Q: What is the target, and where does the binder sit?

A: The target is the putative tyrosine recombinase XerD, possibly just one domain of it. A minibinder of 64 residues lies against a mostly helical patch, using its strands, a loop and a helix. All structures and outcomes here are computed, not measured in an assay.

Q: The target sequence is METREHPLREAWNKGKLVGQKAPLKPKDIWAIRIHLQNAHEVRDLAMFNLAIDSKLRGCDLVSLRVRDVTHGNQVLSRAMVVQRKTQRPVQFELTEPTRTAVAAWIAKAGLRAEDFLFPSRLHDSPHVSTRQYARIVEHWVVAAGLDPSAYGTHSMRRTGTSNNPRYSVNPAVQR

The starting binder is MDKVRVKVVKRKSKSGGWIKVVVIALEDENGNLRVVMKIPLKLDYKIDIESVKKWAKHEFKAEQ

A model of the two together, with the target as the first chain:
């Protein structure tokens, strides 16, 4: 009646592989930014900042087109996209550092309004895939000295909550 | 408006090795400093202080 069995292999790993990934702390966000700036990773800096600001799912982030975040030749301060899975619109703000990074990436890559914001150079894919995005996030986490088993693409969304409170709409402003 | 101040210091980590810490502070009109961020980094990181200042100005809505 007191005999208990412990699964030896997969159960040992369950606590480390739960889908709950930790949010990035402010210092970790800055460490990644410093790394990306130091490495001159223009695309990745734009992608990271946009992921934090937007809280978009990876599938929605990597499928963005330039026109989703721009008007005329300017990066918007507020954008709206229809989420692929839910078909519901979501609005998000782009902070000035994010707009600057996105504008720099658009200029560097020569992207037009109809182009994907994060095109893939691989022949088989028109834009960065969700699998590619997960690997990119893993590289950021490793570069920041964090445990890649503890952080992932969900960390990007959870971290954005601390940067942009859930009140993205101010009903008094319209007056 | 607060001004951004950035410095890089070398500290001994809990594990005994040396690290760099980027310290970001805001200076008010009276010269009082308030630390808003400490970023521990590997000792071999090269830190572009002016880039960090520019980013901090936007993040903390500060001047210079």
């Amino acid at each position: 009646m007191e005999t208990r069995e412990h699964p030896l292999r997969e159960a040992w790993n369950k606590g480390k592989l739960v889908g709950q990934k930790a949010p990035l702390k402010p210092k970790d966000i800055w460490a990644i930014r410093i790394h990306l700036q130091n490495a001159h990773e223009v695309r990745d800096l734009a992608m990271f900042n946009l992921a934090i600001d937007s809280k978009l799912r990876g599938c929605d982030l990597v499928s963005l087109r330039v026109r989703d975040v721009t008007h005329g030749n300017q990066v918007l301060s507020r954008a709206m996209v229809v989420q692929r899975k839910t078909q519901r619109p979501v609005q998000f703000e782009l902070t000035e550092p994010t707009r600057t990074a996105v504008a720099a990436w658009i200029a560097k890559a020569g992207l037009r309004a109809e182009d994907f914001l994060f095109p893939s150079r691989l022949h088989d894919s028109p834009h960065v895939s969700t699998r590619q995005y997960a690997r990119i996030v893993e590289h950021w986490v490793v570069a920041a000295g964090l445990d890649p088993s503890a952080y992932g693409t969900h960390s990007m969304r959870r971290t954005g909550t601390s940067n942009n409170p859930r009140y993205s709409v101010n009903p008094a402003v319209q007056r | 408006m607060d001004k951004v101040r950035v410095k890089v210091v070398k500290r001994k980590s809990k594990s005994g090795g040396w690290i760099k810490v980027v310290v970001i502070a805001l200076e008010d009109e009276n010269g009082n400093l308030r630390v808003v961020m400490k970023i521990p980094l590997k000792l071999d990181y090269k830190i572009d202080i002016e880039s960090v200042k520019k980013w901090a100005k936007h993040e903390f809505k500060a001047e210079q």

Each step is compared with the best design so far. What does the mutation I47W do?

A: Binder loop residue I47 only grazes target I34. With tryptophan, the design scores far below the start. No reliable pose emerges, perhaps because the large ring lacks room.

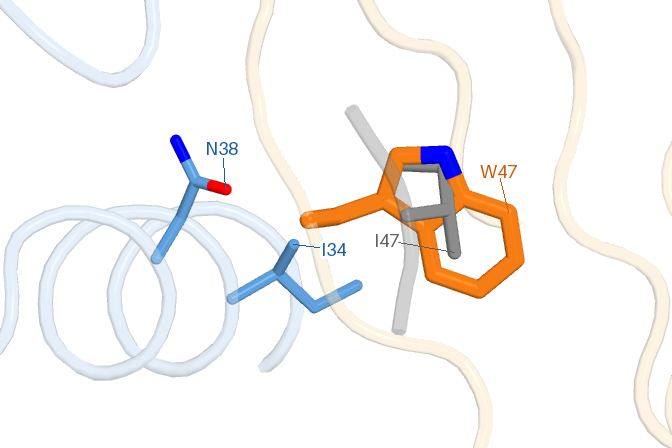
I47W near target I34 and N38, with the old side chain gray, the new one orange and target residues blue. Throughout, dashed lines are the polar contacts of just the one model drawn; the text counts only contacts that most of the models share.

Q: What about S51F with E59R?

A: In the binder's helix, S51 brushes target Q37 and E59 rests on target W30. The predicted effect is strongly negative, and the placement becomes uncertain. Either the added bulk or a positive charge near target R33 could be responsible.

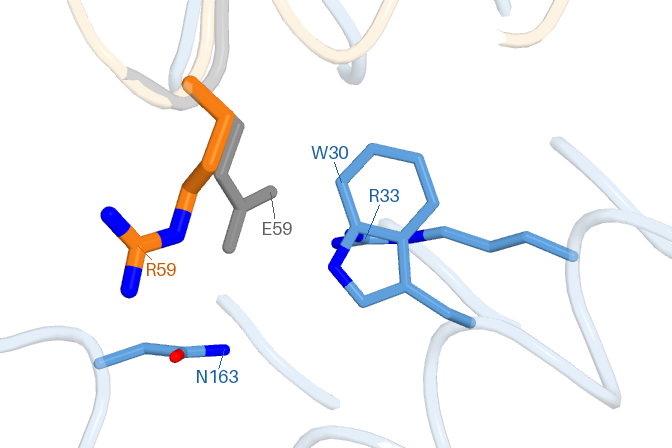
E59R with target W30, R33 and N163.

Q: And K38H with E59L?

A: K38, on the binder's third strand, lightly touches target K27, while E59 lies against W30. The pair ranks worse, with no dependable pose. Both steps replacing E59 lose ground, but neither isolates it.

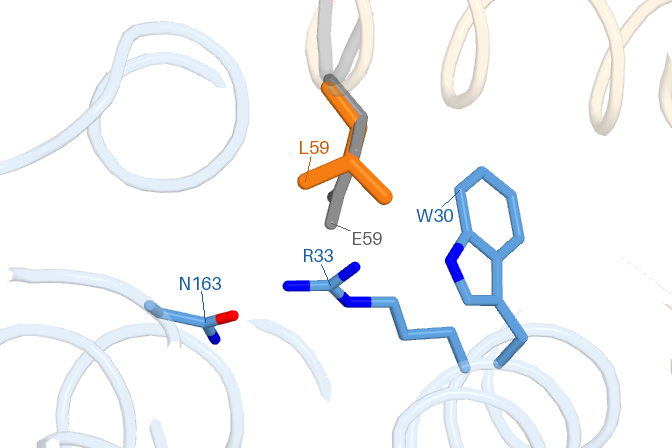
E59L beside target W30, R33 and N163.

Q: How does M37D with H58L fare?

A: Binder M37, also on the third strand, packs against target P26 and K27, and helix residue H58 against target E96 and P97. This variant badly underperforms in silico and has no settled pose. Aspartate may be too short and polar to replace methionine, though H58L could contribute.

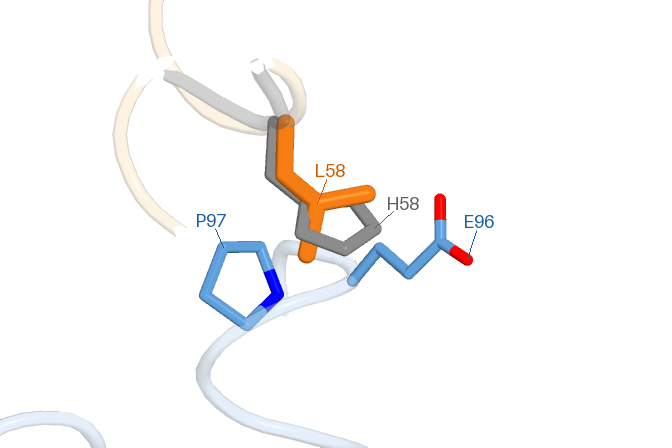
H58L with target E96 and P97.

Q: What happens with K46R and F60M?

A: Binder K46, in the loop, skims target N38, and F60, in the helix, skims W30. Predicted affinity is lower. The binder cannot be placed with confidence, and such faint contacts do not explain why.

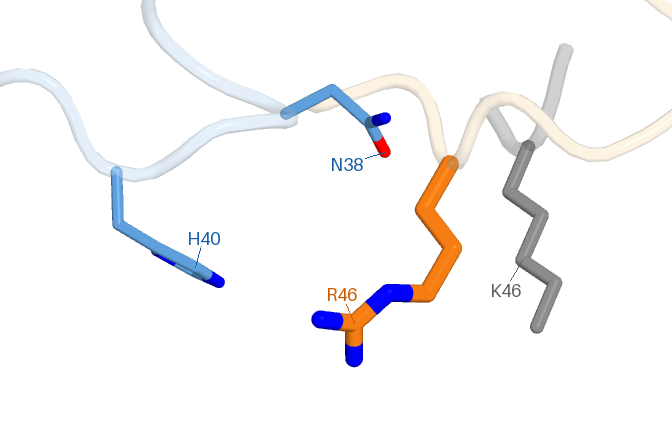
K46R near target N38 and H40.

Q: And P40D with F60I?

A: Binder strand residue P40 makes only marginal contact with target K27, as F60 does with W30. The design ranks worse, again without a trustworthy pose. Losing proline's rigidity or the aromatic ring might outweigh any attraction between aspartate and K27.

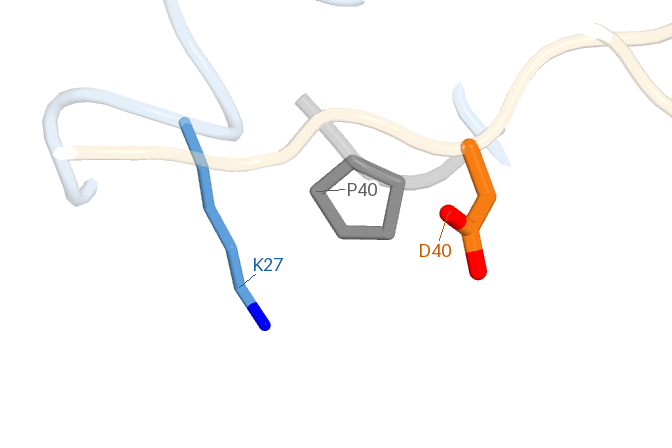
P40D next to target K27.

Q: What does I39S do?

A: From the third strand, binder I39 packs against target W30, A31 and I34. The variant scores far below the start. No convincing pose remains, probably because small, polar serine cannot cover this hydrophobic patch.

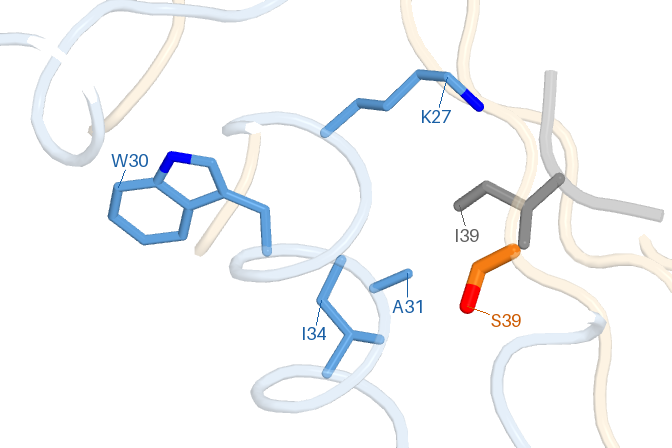
I39S with target K27, W30, A31 and I34.

Q: What about M37W?

A: This replaces the methionine lying against target P26 and K27, and the predicted effect is strongly negative. The pose is uncertain. Tryptophan is hydrophobic too, so the site probably needs methionine's slim, flexible shape.

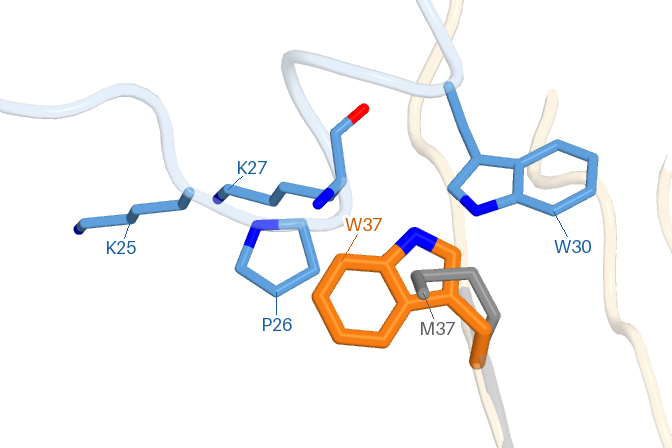
M37W with target K25, P26, K27 and W30.

Q: How about Y45M with W55M?

A: Binder loop residue Y45 packs on target H35 and hydrogen-bonds to the backbone of A143. W55, in the helix, lies against target W30, R33 and P97. The pair outperforms the start in silico and becomes the best design so far. M45 now meets I34, H35 and N38, while M55 meets W30, R33 and Q37. Flexible chains may follow the target helix better than rigid rings, even at the cost of a hydrogen bond, but neither mutation can be credited alone.

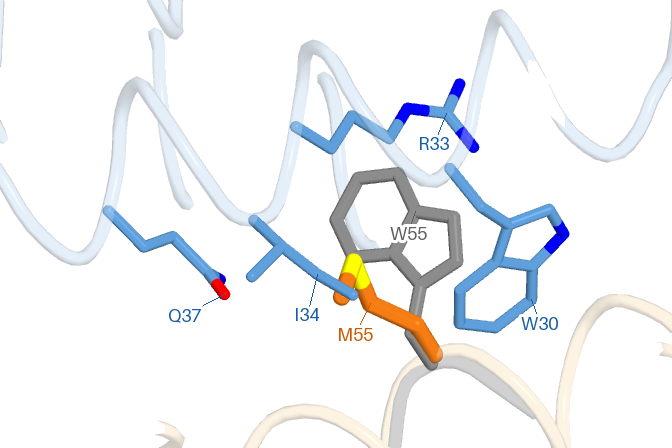
W55M among target W30, R33, I34 and Q37.

Q: From that design, what do R11I and S51T do?

A: R11, on the binder's first strand, has no lasting target contact, and S51 now hydrogen-bonds to target Q37. The ranking is essentially unchanged, so neither is kept. I11 stays unengaged and T51 packs against Q37, suggesting that this hydrogen bond is replaceable.

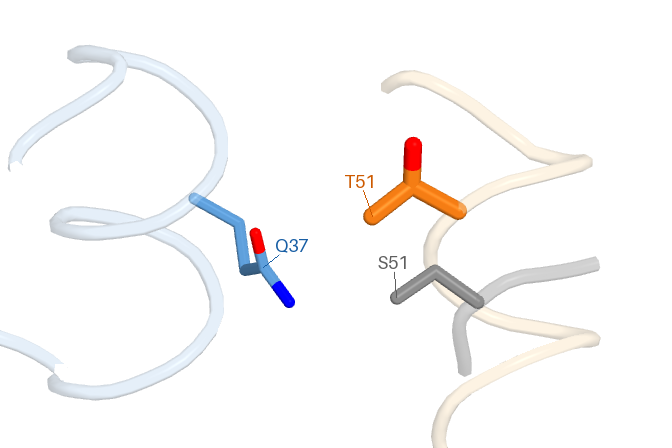
S51T beside target Q37.

Q: And M37N with M45E?

A: Binder M37 now covers target P26, K27 and W30, and M45 covers I34, H35 and N38. Predicted affinity is much lower, with no reliable pose. Both mutations put polar groups where methionine packs, so either could be costly.

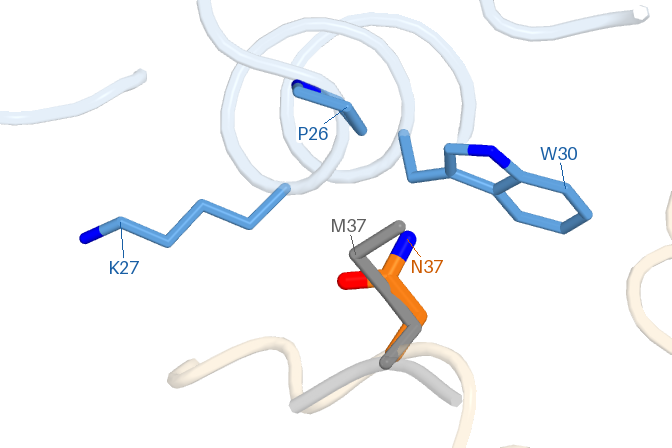
M37N with target P26, K27 and W30.

Q: What about K10M with K12E?

A: Neither lysine, on the binder's first strand, touches the target consistently. The variant scores below the best design so far. The new residues make no steady contact either, although binder K42 gains a hydrogen bond to the backbone of target V142. The contacts leave the decline unexplained.

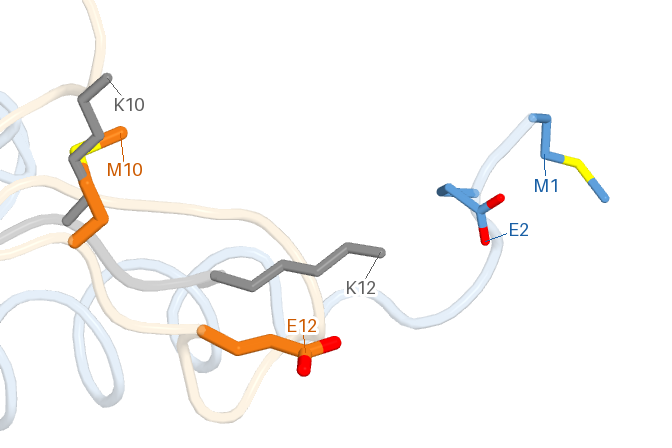
K10M and K12E, with target M1 and E2.

Q: What does A56V do?

A: A56, in the binder's helix, sits against target W30. With valine, the design ranks worse. V56 still touches W30, but the pose shifts: binder I24 loses W30, while E59 gains a salt bridge to target R33. The branched side chain probably crowds a close fit.

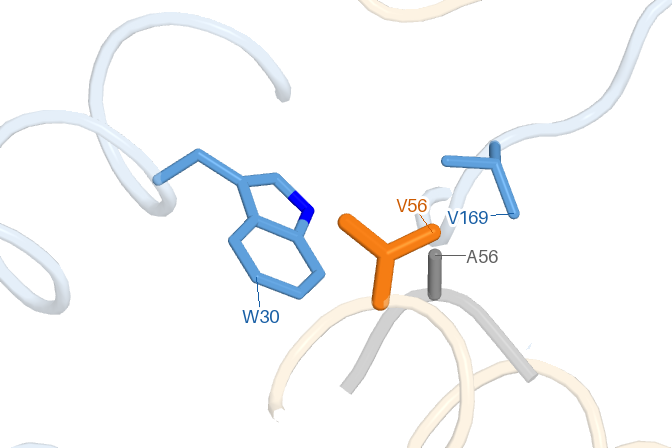
A56V with target W30 and V169.

Q: And F60Y?

A: Binder F60 just reaches target W30 and Y167. The predicted effect is positive, making this the best design so far. Y60 still only grazes W30, but binder M55 gains target I34 and E59 forms a salt bridge with R33, while the hydrogen bonds from binder K46 to N38 and S51 to Q37 disappear. Tyrosine keeps the ring and adds a hydroxyl, which may subtly reseat the helix. The salt bridge alone is a weak explanation, since A56V also produces it.

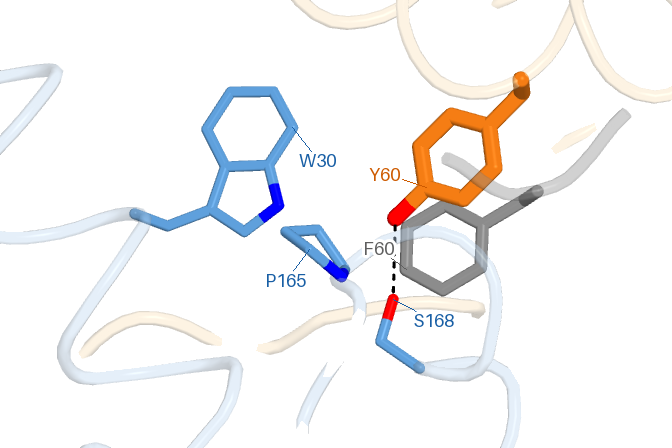
F60Y with target W30, P165 and S168.

Q: With Y60 in place, how do M37F and I39L fare?

A: Binder M37 contacts target P26, K27 and W30, and I39 contacts W30, A31 and I34. The pair scores far below the best design so far and yields no dependable pose. Both replacements are hydrophobic, so shape likely matters, though their separate effects are unknown.

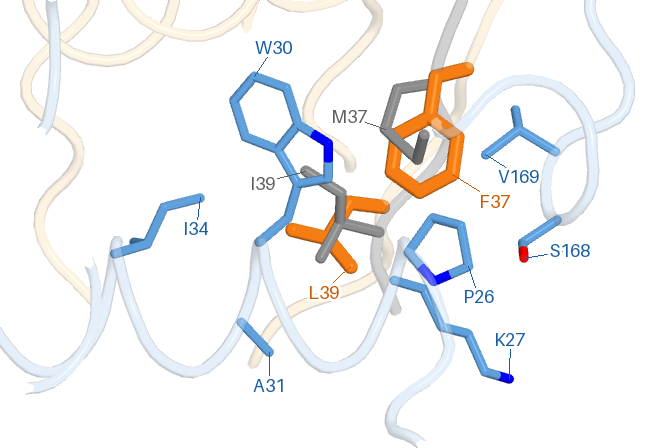
M37F and I39L with target P26, K27, W30, A31 and I34.

Q: What about V52Y with H58Y?

A: In the binder's helix, V52 packs on target I34, while H58 lies against E96 and P97 and hydrogen-bonds to E96. The design ranks far worse, and its placement is unclear. Tyrosine may overfill valine's space or disturb the histidine's contacts.

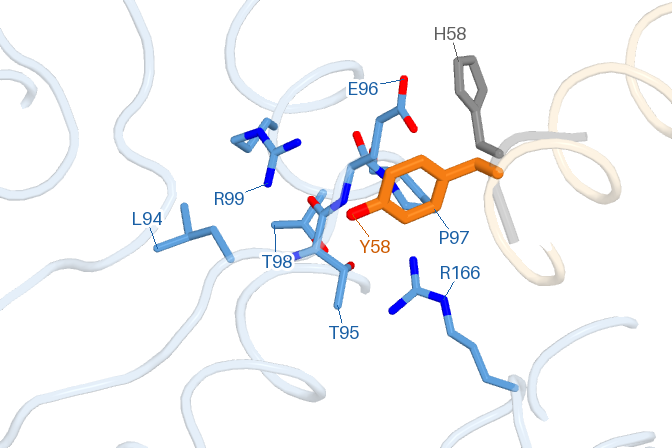
H58Y near target E96, P97 and neighboring residues.

Q: And K42P with S51D?

A: Binder loop residue K42 has no stable target contact, and S51 now barely reaches target Q37. Predicted affinity is higher, and both mutations are kept. P42 packs against target A144 and G145, D51 packs against Q37, and the backbone hydrogen bond from binder K46 to N38 returns. Proline may stiffen the loop while adding a contact, but aspartate could share the credit.

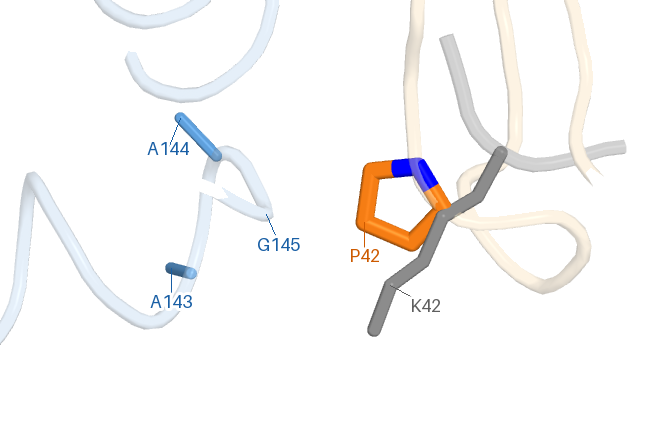
K42P with target A143, A144 and G145.

Q: Which design is best overall?

A: The one carrying K42P, Y45M, S51D, W55M and F60Y. It ranks far better than the start, with a confidently predicted interface.

Its sequence is MDKVRVKVVKRKSKSGGWIKVVVIALEDENGNLRVVMKIPLPLDMKIDIEDVKKMAKHEYKAEQ

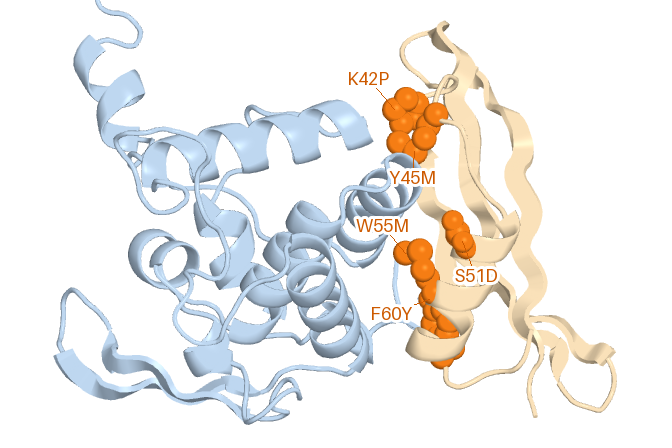
The final complex, with the target pale blue, the binder pale orange and side chains that differ from the start as orange spheres.

Q: What does this target want from a binder?

A: The predictions favor close hydrophobic packing around target W30 and I34. Binder I24, M37, I39, L41, V52, M55 and A56 supply it, with E59 and Y60 also against W30. The clearest preferences are flexible methionine over tryptophan at 37, isoleucine over serine at 39, small alanine over valine at 56, and tyrosine over phenylalanine at 60.

Methionines at 45 and 55 are favored as a pair, reaching target H35 and the W30 to Q37 stretch respectively. So are proline at 42, against target A144 and G145, and aspartate at 51, against Q37.

The predictions argue against bulky rings at binder positions 37 and 47 and polar replacements in the hydrophobic patch. Replacing V52, H58 or E59 also looks risky, though that evidence comes only from paired mutations.